CcmA is a cell shape determination protein, here from a bacterium of the order Burkholderiales. The site our nanobody addresses is made mostly of beta strands, with a few loop residues, and it offers a mix of charged side chains, hydrophobic ones and exposed backbone.

Target sequence: MNDQKDMSKENSIFIGEGVVFKGSIKAPNQAIISGKFDGELDARDVLIGASGVVTGKTTAQFVDVKGELNESVISRELLIVRGTGRVRGTVTYGEIEIERGGQVKGDMIQR

Starting nanobody: DVQLVESGGGLVQAGGSLRLSCAASGFTFSSYDMYWGRQAPGKGREWVSDISYDGGETYYASSVKGRFTISRDNAKNTLYLQMNNLKPEDTALYYCVKMNGANGVYTNSVWGQGTQVTVSS

Co-folded model of the target and the binder:
């Protein structure tokens, strides 16, 4: 029995807890990171789960951080740092929301 | 007036070492986290390394980890960056930054003028 393809997963990637990835990813839709990612990450939406650790250069329209985001982020529309979120480095955004408990250490650049 | 004065830059061959210093005055140095940034010609600012106010916690960009060591001497109001195994891509103006912040948000408030590091191949 074939289910209809879930179009919400097209052009998207999920890196699960326990996965270690080093490299470059371009995901035109979503990148959901709950493992360790080291490198360049380019997506429309980047969601970093509570166990996720992303280091390097992240570029997106929307970034939502429950875990760690290090080194460089460019979130052209909105960067949300959740209460468990930790962002460090060069942080560029259109708008930023930081929930109580969230932390940002960095060069914060609003564009 | 808060002042941050960097020194120790220069021209060095690849594989060489330099030690940068940042002399701080005009504020209680031991109360503030500090960081080193750099900017190469034609490129945006890069966060290189940071250190907590008491020196107990340090962080490094992946491009420098294992080669650079940040430290501070709170008695001398001085921030340091020991740079080993230098590469041409480390060529940049290096500047120290005093961070201000509260409630989990710590960002730059005062910048030094920088010290130039040039690494020849």
């Amino acid at each position: 029995m074939n289910d209809q393809k879930d179009m919400s997963k097209e052009n998207s990637i999920f890196i699960g807890e326990g996965v270690v990835f080093k490299g470059s990813i371009k995901a035109p839709n979503q990148a959901i990171i709950s493992g360790k990612f080291d490198g360049e990450l380019d997506a429309r939406d980047v969601l970093i789960g509570a166990s996720g650790v992303v280091t390097g250069k992240t570029t997106a329209q929307f970034v939502d951080v429950k875990g760690e985001l290090n080194e460089s982020v460019i979130s052209r529309e909105l960067l949300i740092v959740r209460g468990t979120g930790r962002v460090r480095g060069t942080v560029t955004y259109g708008e930023i929301e930081i929930e109580r408990g969230g932390q940002v250490k960095g060069d914060m650049i609003q564009r | 007036d808060v002042q941050l004065v960097e020194s120790g830059g220069g021209l060095v061959q690849a594989g060489g070492s330099l030690r940068l210093s940042c002399a701080a005055s005009g504020f209680t140095f031991s109360s503030y986290d500090m960081y080193w940034g750099r900017q190469a010609p034609g490129k945006g600012r890069e966060w290189v390394s940071d250190i907590s106010y008491d020196g107990g916690e340090t962080y490094y960009a992946s491009s420098v980890k294992g080669r650079f060591t940040i430290s501070r001497d709170n008695a001398k109001n001085t921030l340091y960056l020991q740079m080993n195994n230098l590469k041409p891509e480390d060529t940049a103006l290096y500047y120290c930054v005093k961070m201000n912040g509260a409630n989990g948000v710590y960002t730059n408030s005062v910048w030094g003028q920088g010290t130039q590091v040039t690494v020849s191949s």

All the structures and binding effects here are computed rather than measured, so they could be mistaken. Residues are numbered sequentially along each chain, without an antibody numbering scheme.

In the starting design, the binder's CDR3 loop lies along a target strand, with Gly104 and Tyr106 making backbone hydrogen bonds to the target's Val104 and Gly106. The binder's Asp33, Arg45 and Asp50 form salt bridges with the target's Lys105, Asp107 and Arg88, respectively. Each step mutates the working design, meaning the best binder so far.

## Step 1: Gly104His

My read on Gly104His is a probable loss in predicted affinity. Histidine keeps this CDR3 position's backbone bond to the target's Val104, but the binder's Tyr106 and Thr107 lose their hydrogen bonds to the target's Gly106. Glycine's flexibility may help the loop settle along the strand, and the working design keeps it.

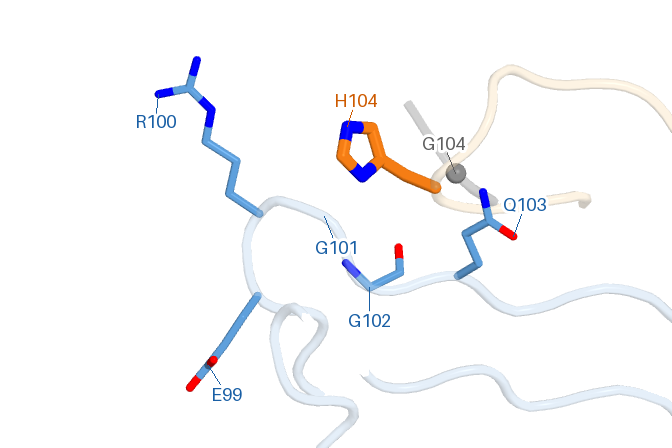
Gly104His, with the old residue in gray, the new side chain in orange and target residues Glu99 through Gln103 in blue. Throughout, dashed lines are the polar contacts of just the one model drawn; the text counts only contacts that most of the models share.

## Step 2: Tyr59Trp and Asn103Glu

The model suggests that Tyr59Trp with Asn103Glu leaves affinity higher than before. In CDR2, tryptophan rests against the target's Arg88 as tyrosine did, and adds a hydrogen bond to its Glu68. In CDR3, Asn103 only grazed the target's Gly102, and glutamate finds no lasting partner. The broader ring is the tempting explanation, but the mutations arrive together and other hydrogen bonds shift too. Both are carried forward.

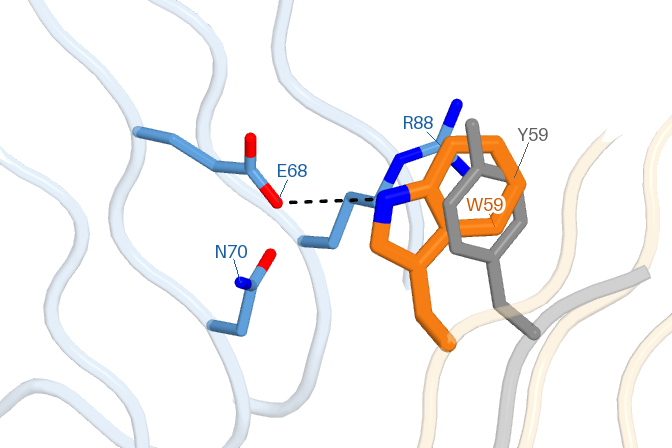
Tyr59Trp beside the target's Glu68, Asn70 and Arg88.

## Step 3: Trp59Tyr and Asn108Asp

The binder with Trp59Tyr and Asn108Asp is a weaker predicted hit than the working design. Tyrosine still meets the target's Arg88 but gives up the bond to Glu68, and the binder's Lys65 loses a salt bridge to the target's Asp38. CDR3 position 108 has no consistent contact before or after. Neither mutation is kept.

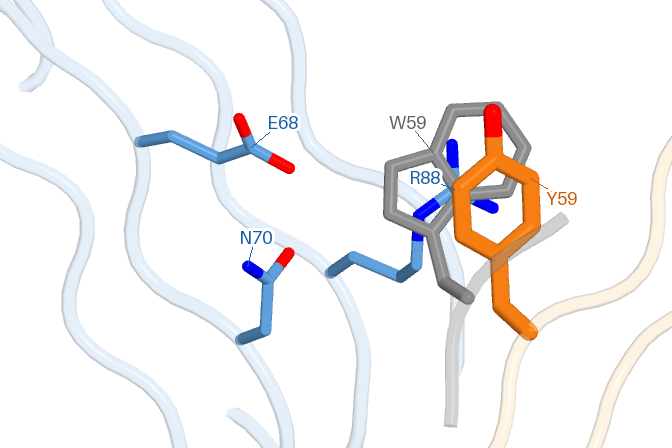
Trp59Tyr with the target's Glu68, Asn70 and Arg88.

## Step 4: Asp50Leu and Ser52Asp

The Asp50Leu and Ser52Asp variant is expected to bind more strongly than the working design. Position 50 in CDR2 trades its salt bridge with the target's Arg88 for a glancing touch on Lys105, while neither serine nor aspartate at 52 holds onto the target. The binder's Trp59 also loses its hydrogen bond. These contacts don't explain the gain, but both mutations join the working design.

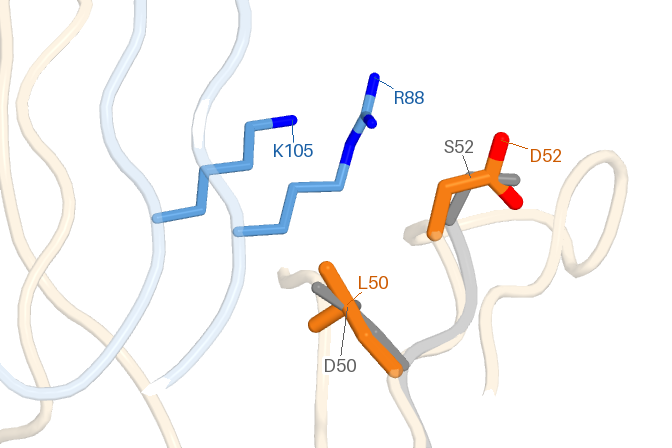
Asp50Leu and Ser52Asp near the target's Arg88 and Lys105.

## Step 5: Tyr35Arg and Val105Ile

Set against the working design, the Tyr35Arg and Val105Ile variant is predicted to bind much more weakly. In CDR1, Tyr35 only brushed the target's Gly106 and Asp107. Arginine forms a salt bridge with that aspartate, but the binder's Arg45 loses its own, so one bridge may simply displace another. In CDR3, isoleucine keeps valine's contact with the target's Met108 and also reaches Ile98. Both mutations are dropped.

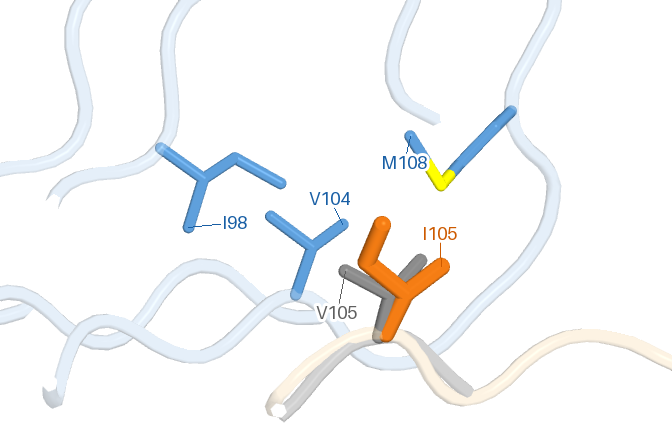
Val105Ile among the target's Ile98, Val104 and Met108.

## Step 6: Trp59Leu and Thr107Met

I read Trp59Leu with Thr107Met as a large loss in predicted affinity. Leucine still touches the target's Arg88, though it has no flat ring to offer the arginine. In CDR3, methionine loses the contact threonine made with the target's Met108. Either change could be responsible, and neither stays.

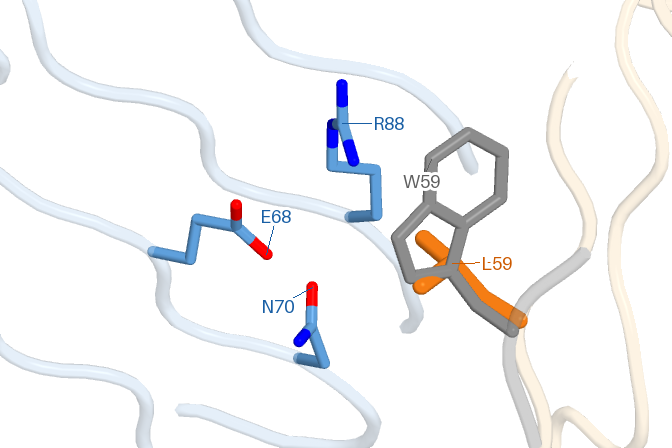
Trp59Leu alongside the target's Glu68, Asn70 and Arg88.

## Step 7: Trp59Tyr and Glu103Leu

According to the model, Trp59Tyr with Glu103Leu leaves affinity far lower than before. Position 59 still leans on the target's Arg88, and position 103 still skims its Gly102. The binder's Asn108 slips off the target's Asp107, but that hardly accounts for so large a drop. The working design is unchanged.

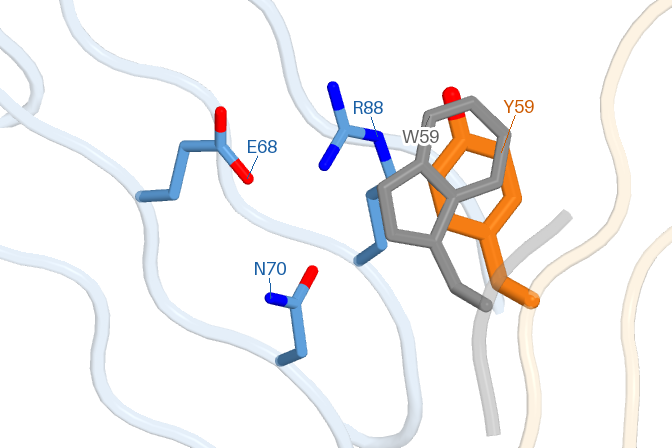
Trp59Tyr near the target's Glu68, Asn70 and Arg88.

## Step 8: Trp59Tyr and Tyr106Ile

With Trp59Tyr and Tyr106Ile, the binder is a far weaker predicted hit. It can't be placed reliably on the target, so its new contacts are unknown. Before the change, Trp59 covered the target's Arg88, and Tyr106 lay against the target's Lys105 while pairing with the strand. Disturbing both patches may be too much, and the pair is discarded.

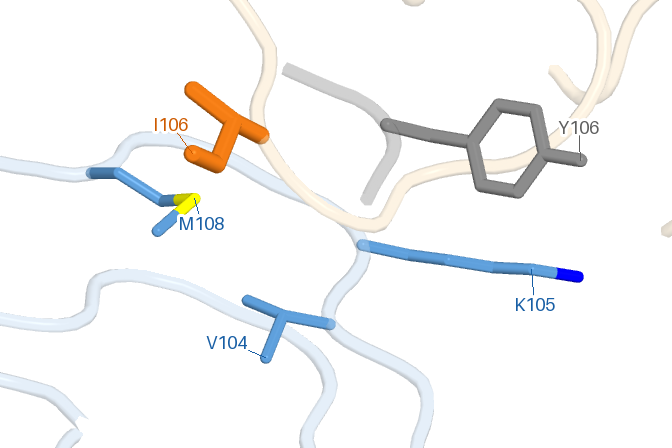
Tyr106Ile laid onto the earlier design's pose, with the target's Val104, Lys105 and Met108.

## Step 9: Trp59Tyr and Asn108Pro

The Trp59Tyr and Asn108Pro variant is expected to bind on par with the working design. Tyrosine stays against the target's Arg88 and adds a hydrogen bond to it, while proline meets Asp107 as asparagine did. The binder's Asp52 gains a salt bridge to the target's Lys105, but its Arg45 and Val105 lose their partners. These changes may roughly cancel, and neither mutation is adopted.

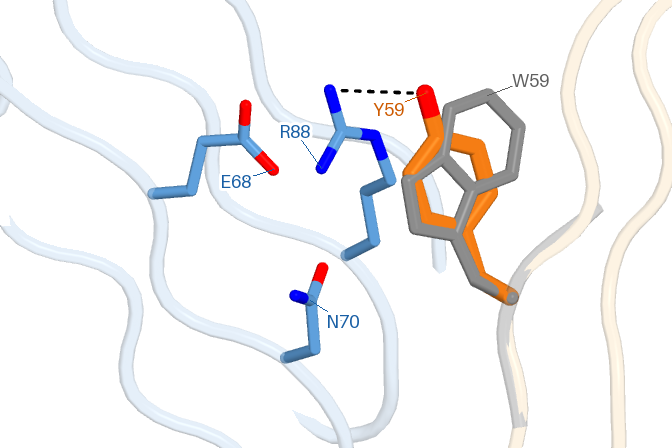
Trp59Tyr shown with the target's Glu68, Asn70 and Arg88.

## Step 10: Tyr106Trp

Compared with the working design, Tyr106Trp is predicted to bind more weakly. Tryptophan preserves the backbone bonds and the contact with the target's Lys105, and extends to its Gln103. Meanwhile, the binder's Asn108 loses touch with the target's Asp107, perhaps because the bigger ring nudges the loop. Tyrosine stays.

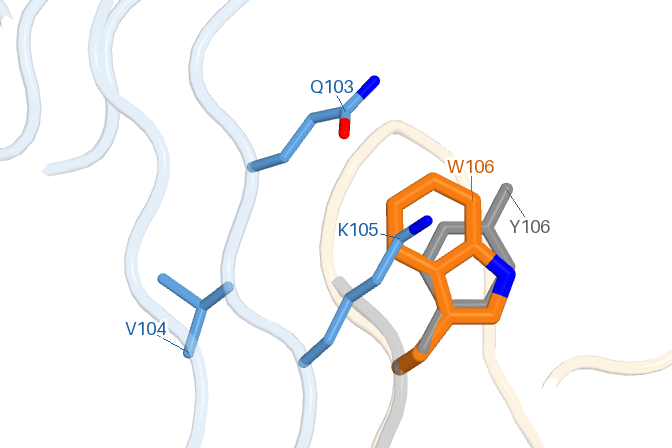
Tyr106Trp beside the target's Gln103, Val104 and Lys105.

## Step 11: Val105Ala and Tyr106Pro

My read on Val105Ala with Tyr106Pro is a steep loss in predicted affinity. No dependable bound structure emerges. Proline lacks the backbone NH used in strand pairing, which plausibly disrupts bonding to the target's Val104 and Gly106, and alanine offers less than valine to the target's Met108. Both are left behind.

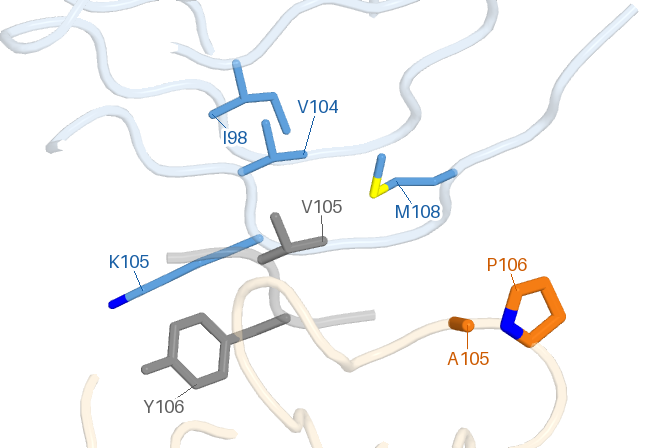
Tyr106Pro and Val105Ala laid onto the earlier pose, with the target's Ile98, Val104, Lys105 and Met108.

## Step 12: Asn108Ser

The model suggests that Asn108Ser raises affinity for the target. Asparagine rested against the target's Asp107, whereas serine makes a backbone-to-backbone hydrogen bond with its Gly106. The smaller side chain probably lets the main chain come close enough to extend the strand pairing. Ser108 enters the working design.

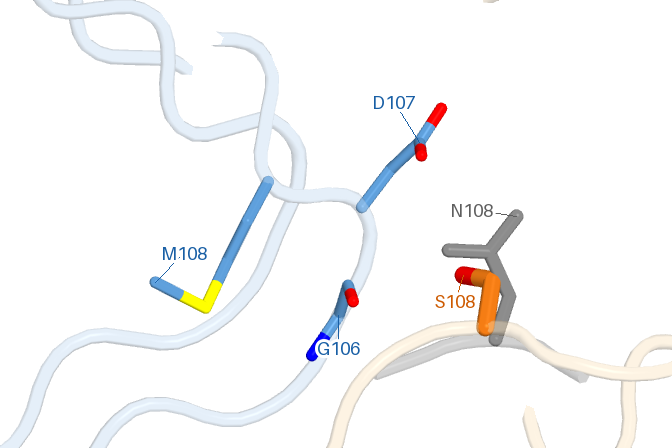
Asn108Ser next to the target's Gly106, Asp107 and Met108.

## Step 13: Leu50Ile and Trp59Arg

The binder with Leu50Ile and Trp59Arg is a much weaker predicted hit. In the working design, Leu50 and Trp59 now both press against the target's Arg88, but the variant finds no convincing placement. Repulsion between the arginines is one possible cause, and isoleucine's different branching is another. Neither mutation is retained.

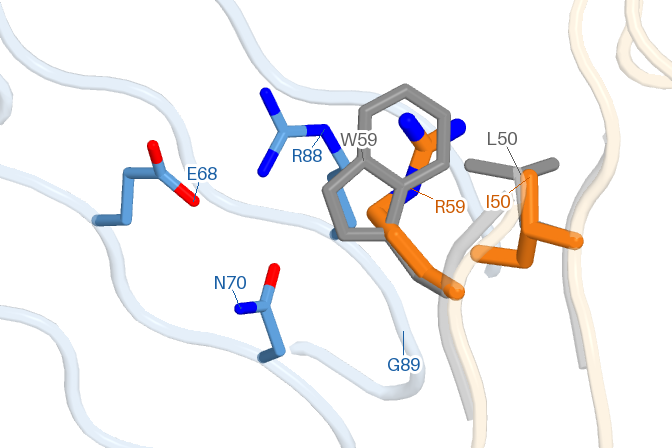
Trp59Arg and Leu50Ile laid onto the earlier pose, with the target's Glu68, Asn70, Arg88 and Gly89.

## Step 14: Leu50Tyr

The Leu50Tyr variant is expected to bind far more weakly than the working design. This mutation alone leaves the binder's position on the target uncertain. Tyrosine may be too bulky for the space leucine fills beside the target's Arg88. Leucine remains.

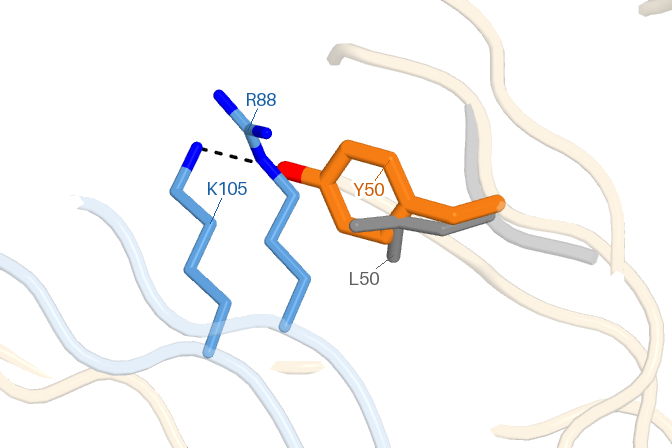
Leu50Tyr with the target's Arg88 and Lys105.

## Step 15: Tyr35Asn and Gly104Gln

Next to the working design, the Tyr35Asn and Gly104Gln variant is predicted to bind less tightly. Asparagine gives up Tyr35's light touch on the target. Glutamine keeps the backbone bond to the target's Val104 and adds contacts with its Ile98, Glu99 and Gly102, yet the binder's Ser108 loses its bond to the target's Gly106. As in step 1, a side chain at 104 may loosen pairing farther along the loop. Both mutations are set aside.

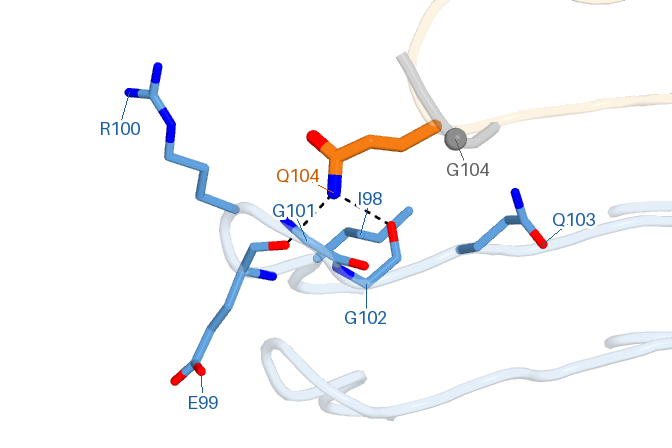
Gly104Gln beside target residues Ile98 through Gln103.

## Step 16: Tyr35Asn and Ser108Gln

I read Tyr35Asn with Ser108Gln as a loss in predicted affinity. Asn35 again has no stable partner. Glutamine at 108 exchanges the backbone bond to the target's Gly106 for contact with Asp107, much like the earlier asparagine. That fits a preference for a small residue here, though position 35 may share the blame. Neither is kept.

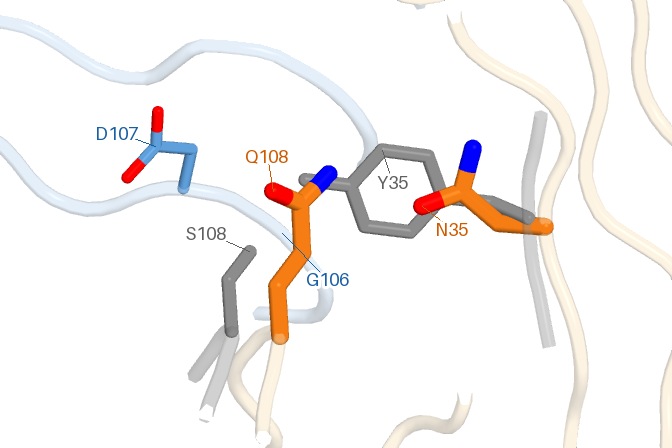
Ser108Gln and Tyr35Asn near the target's Gly106 and Asp107.

## Step 17: Trp59Gln

The model puts affinity with Trp59Gln far lower than before. Glutamine still contacts the target's Arg88, so merely reaching that residue seems insufficient. A broad aromatic face probably suits arginine's flat, positively charged end better than a flexible amide does. Tryptophan stays.

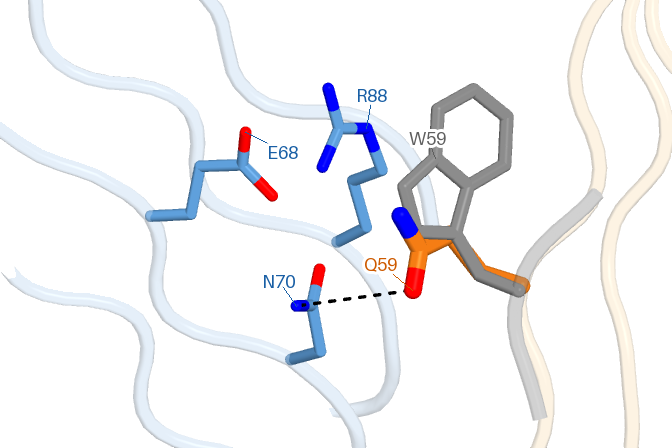
Trp59Gln beside the target's Glu68, Asn70 and Arg88.

## Step 18: Tyr35Met and Ser108Lys

With Tyr35Met and Ser108Lys, the binder is a far weaker predicted hit. Its bound arrangement can't be trusted, so any explanation is tentative. Lysine might look like a partner for the target's Asp107, but its length could upset the backbone bond serine made with Gly106, while methionine removes the ring that skirted both residues. Both mutations are dropped.

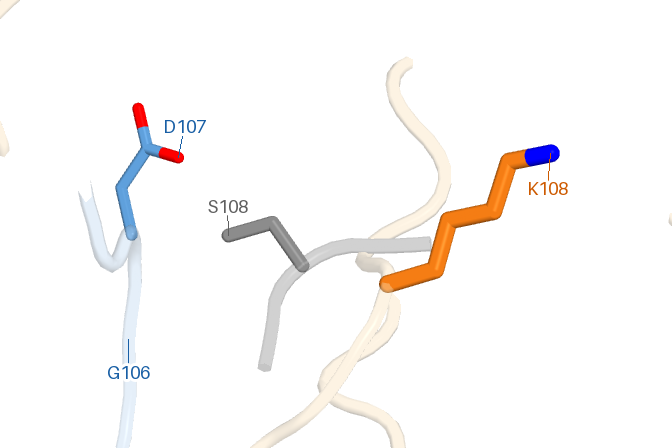
Ser108Lys laid onto the earlier pose, with the target's Gly106 and Asp107.

## The final design

The best design overall comes from step 12 and carries Asp50Leu, Ser52Asp, Tyr59Trp, Asn103Glu and Asn108Ser. It is predicted to bind far better than the start, with a confidently modelled interface.

Final sequence: DVQLVESGGGLVQAGGSLRLSCAASGFTFSSYDMYWGRQAPGKGREWVSLIDYDGGETWYASSVKGRFTISRDNAKNTLYLQMNNLKPEDTALYYCVKMNGAEGVYTSSVWGQGTQVTVSS

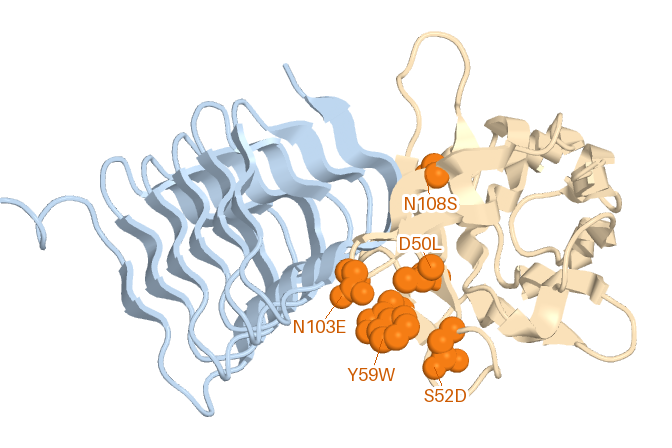
The whole final complex, with the target in pale blue, the binder in pale orange and the side chains that differ from the start as orange spheres.

## What CcmA wants from a binder

The predictions favor a CDR3 that pairs its backbone with the target's Val104 and Gly106. On the binder, that means glycine at 104, tyrosine at 106 and a small serine at 108, with Val105 and Thr107 supplying compact side chains against the target's Met108.

Around the target's Arg88, they favor leucine at binder position 50 and an aromatic ring at 59, preferably tryptophan, although tyrosine holds level in one combination. Polar contacts complete the interface: the binder's Asp33 pairs with the target's Lys105, and its framework Ser62 and Lys65 engage the target's Asp38.

The predictions argue against tyrosine at 50, nonaromatic residues at 59 and added bulk at 104 or 106. Every variant replacing Tyr35 also fares worse, though none tests that change alone. Above all, be wary of gaining a side-chain contact at the expense of the backbone pairing.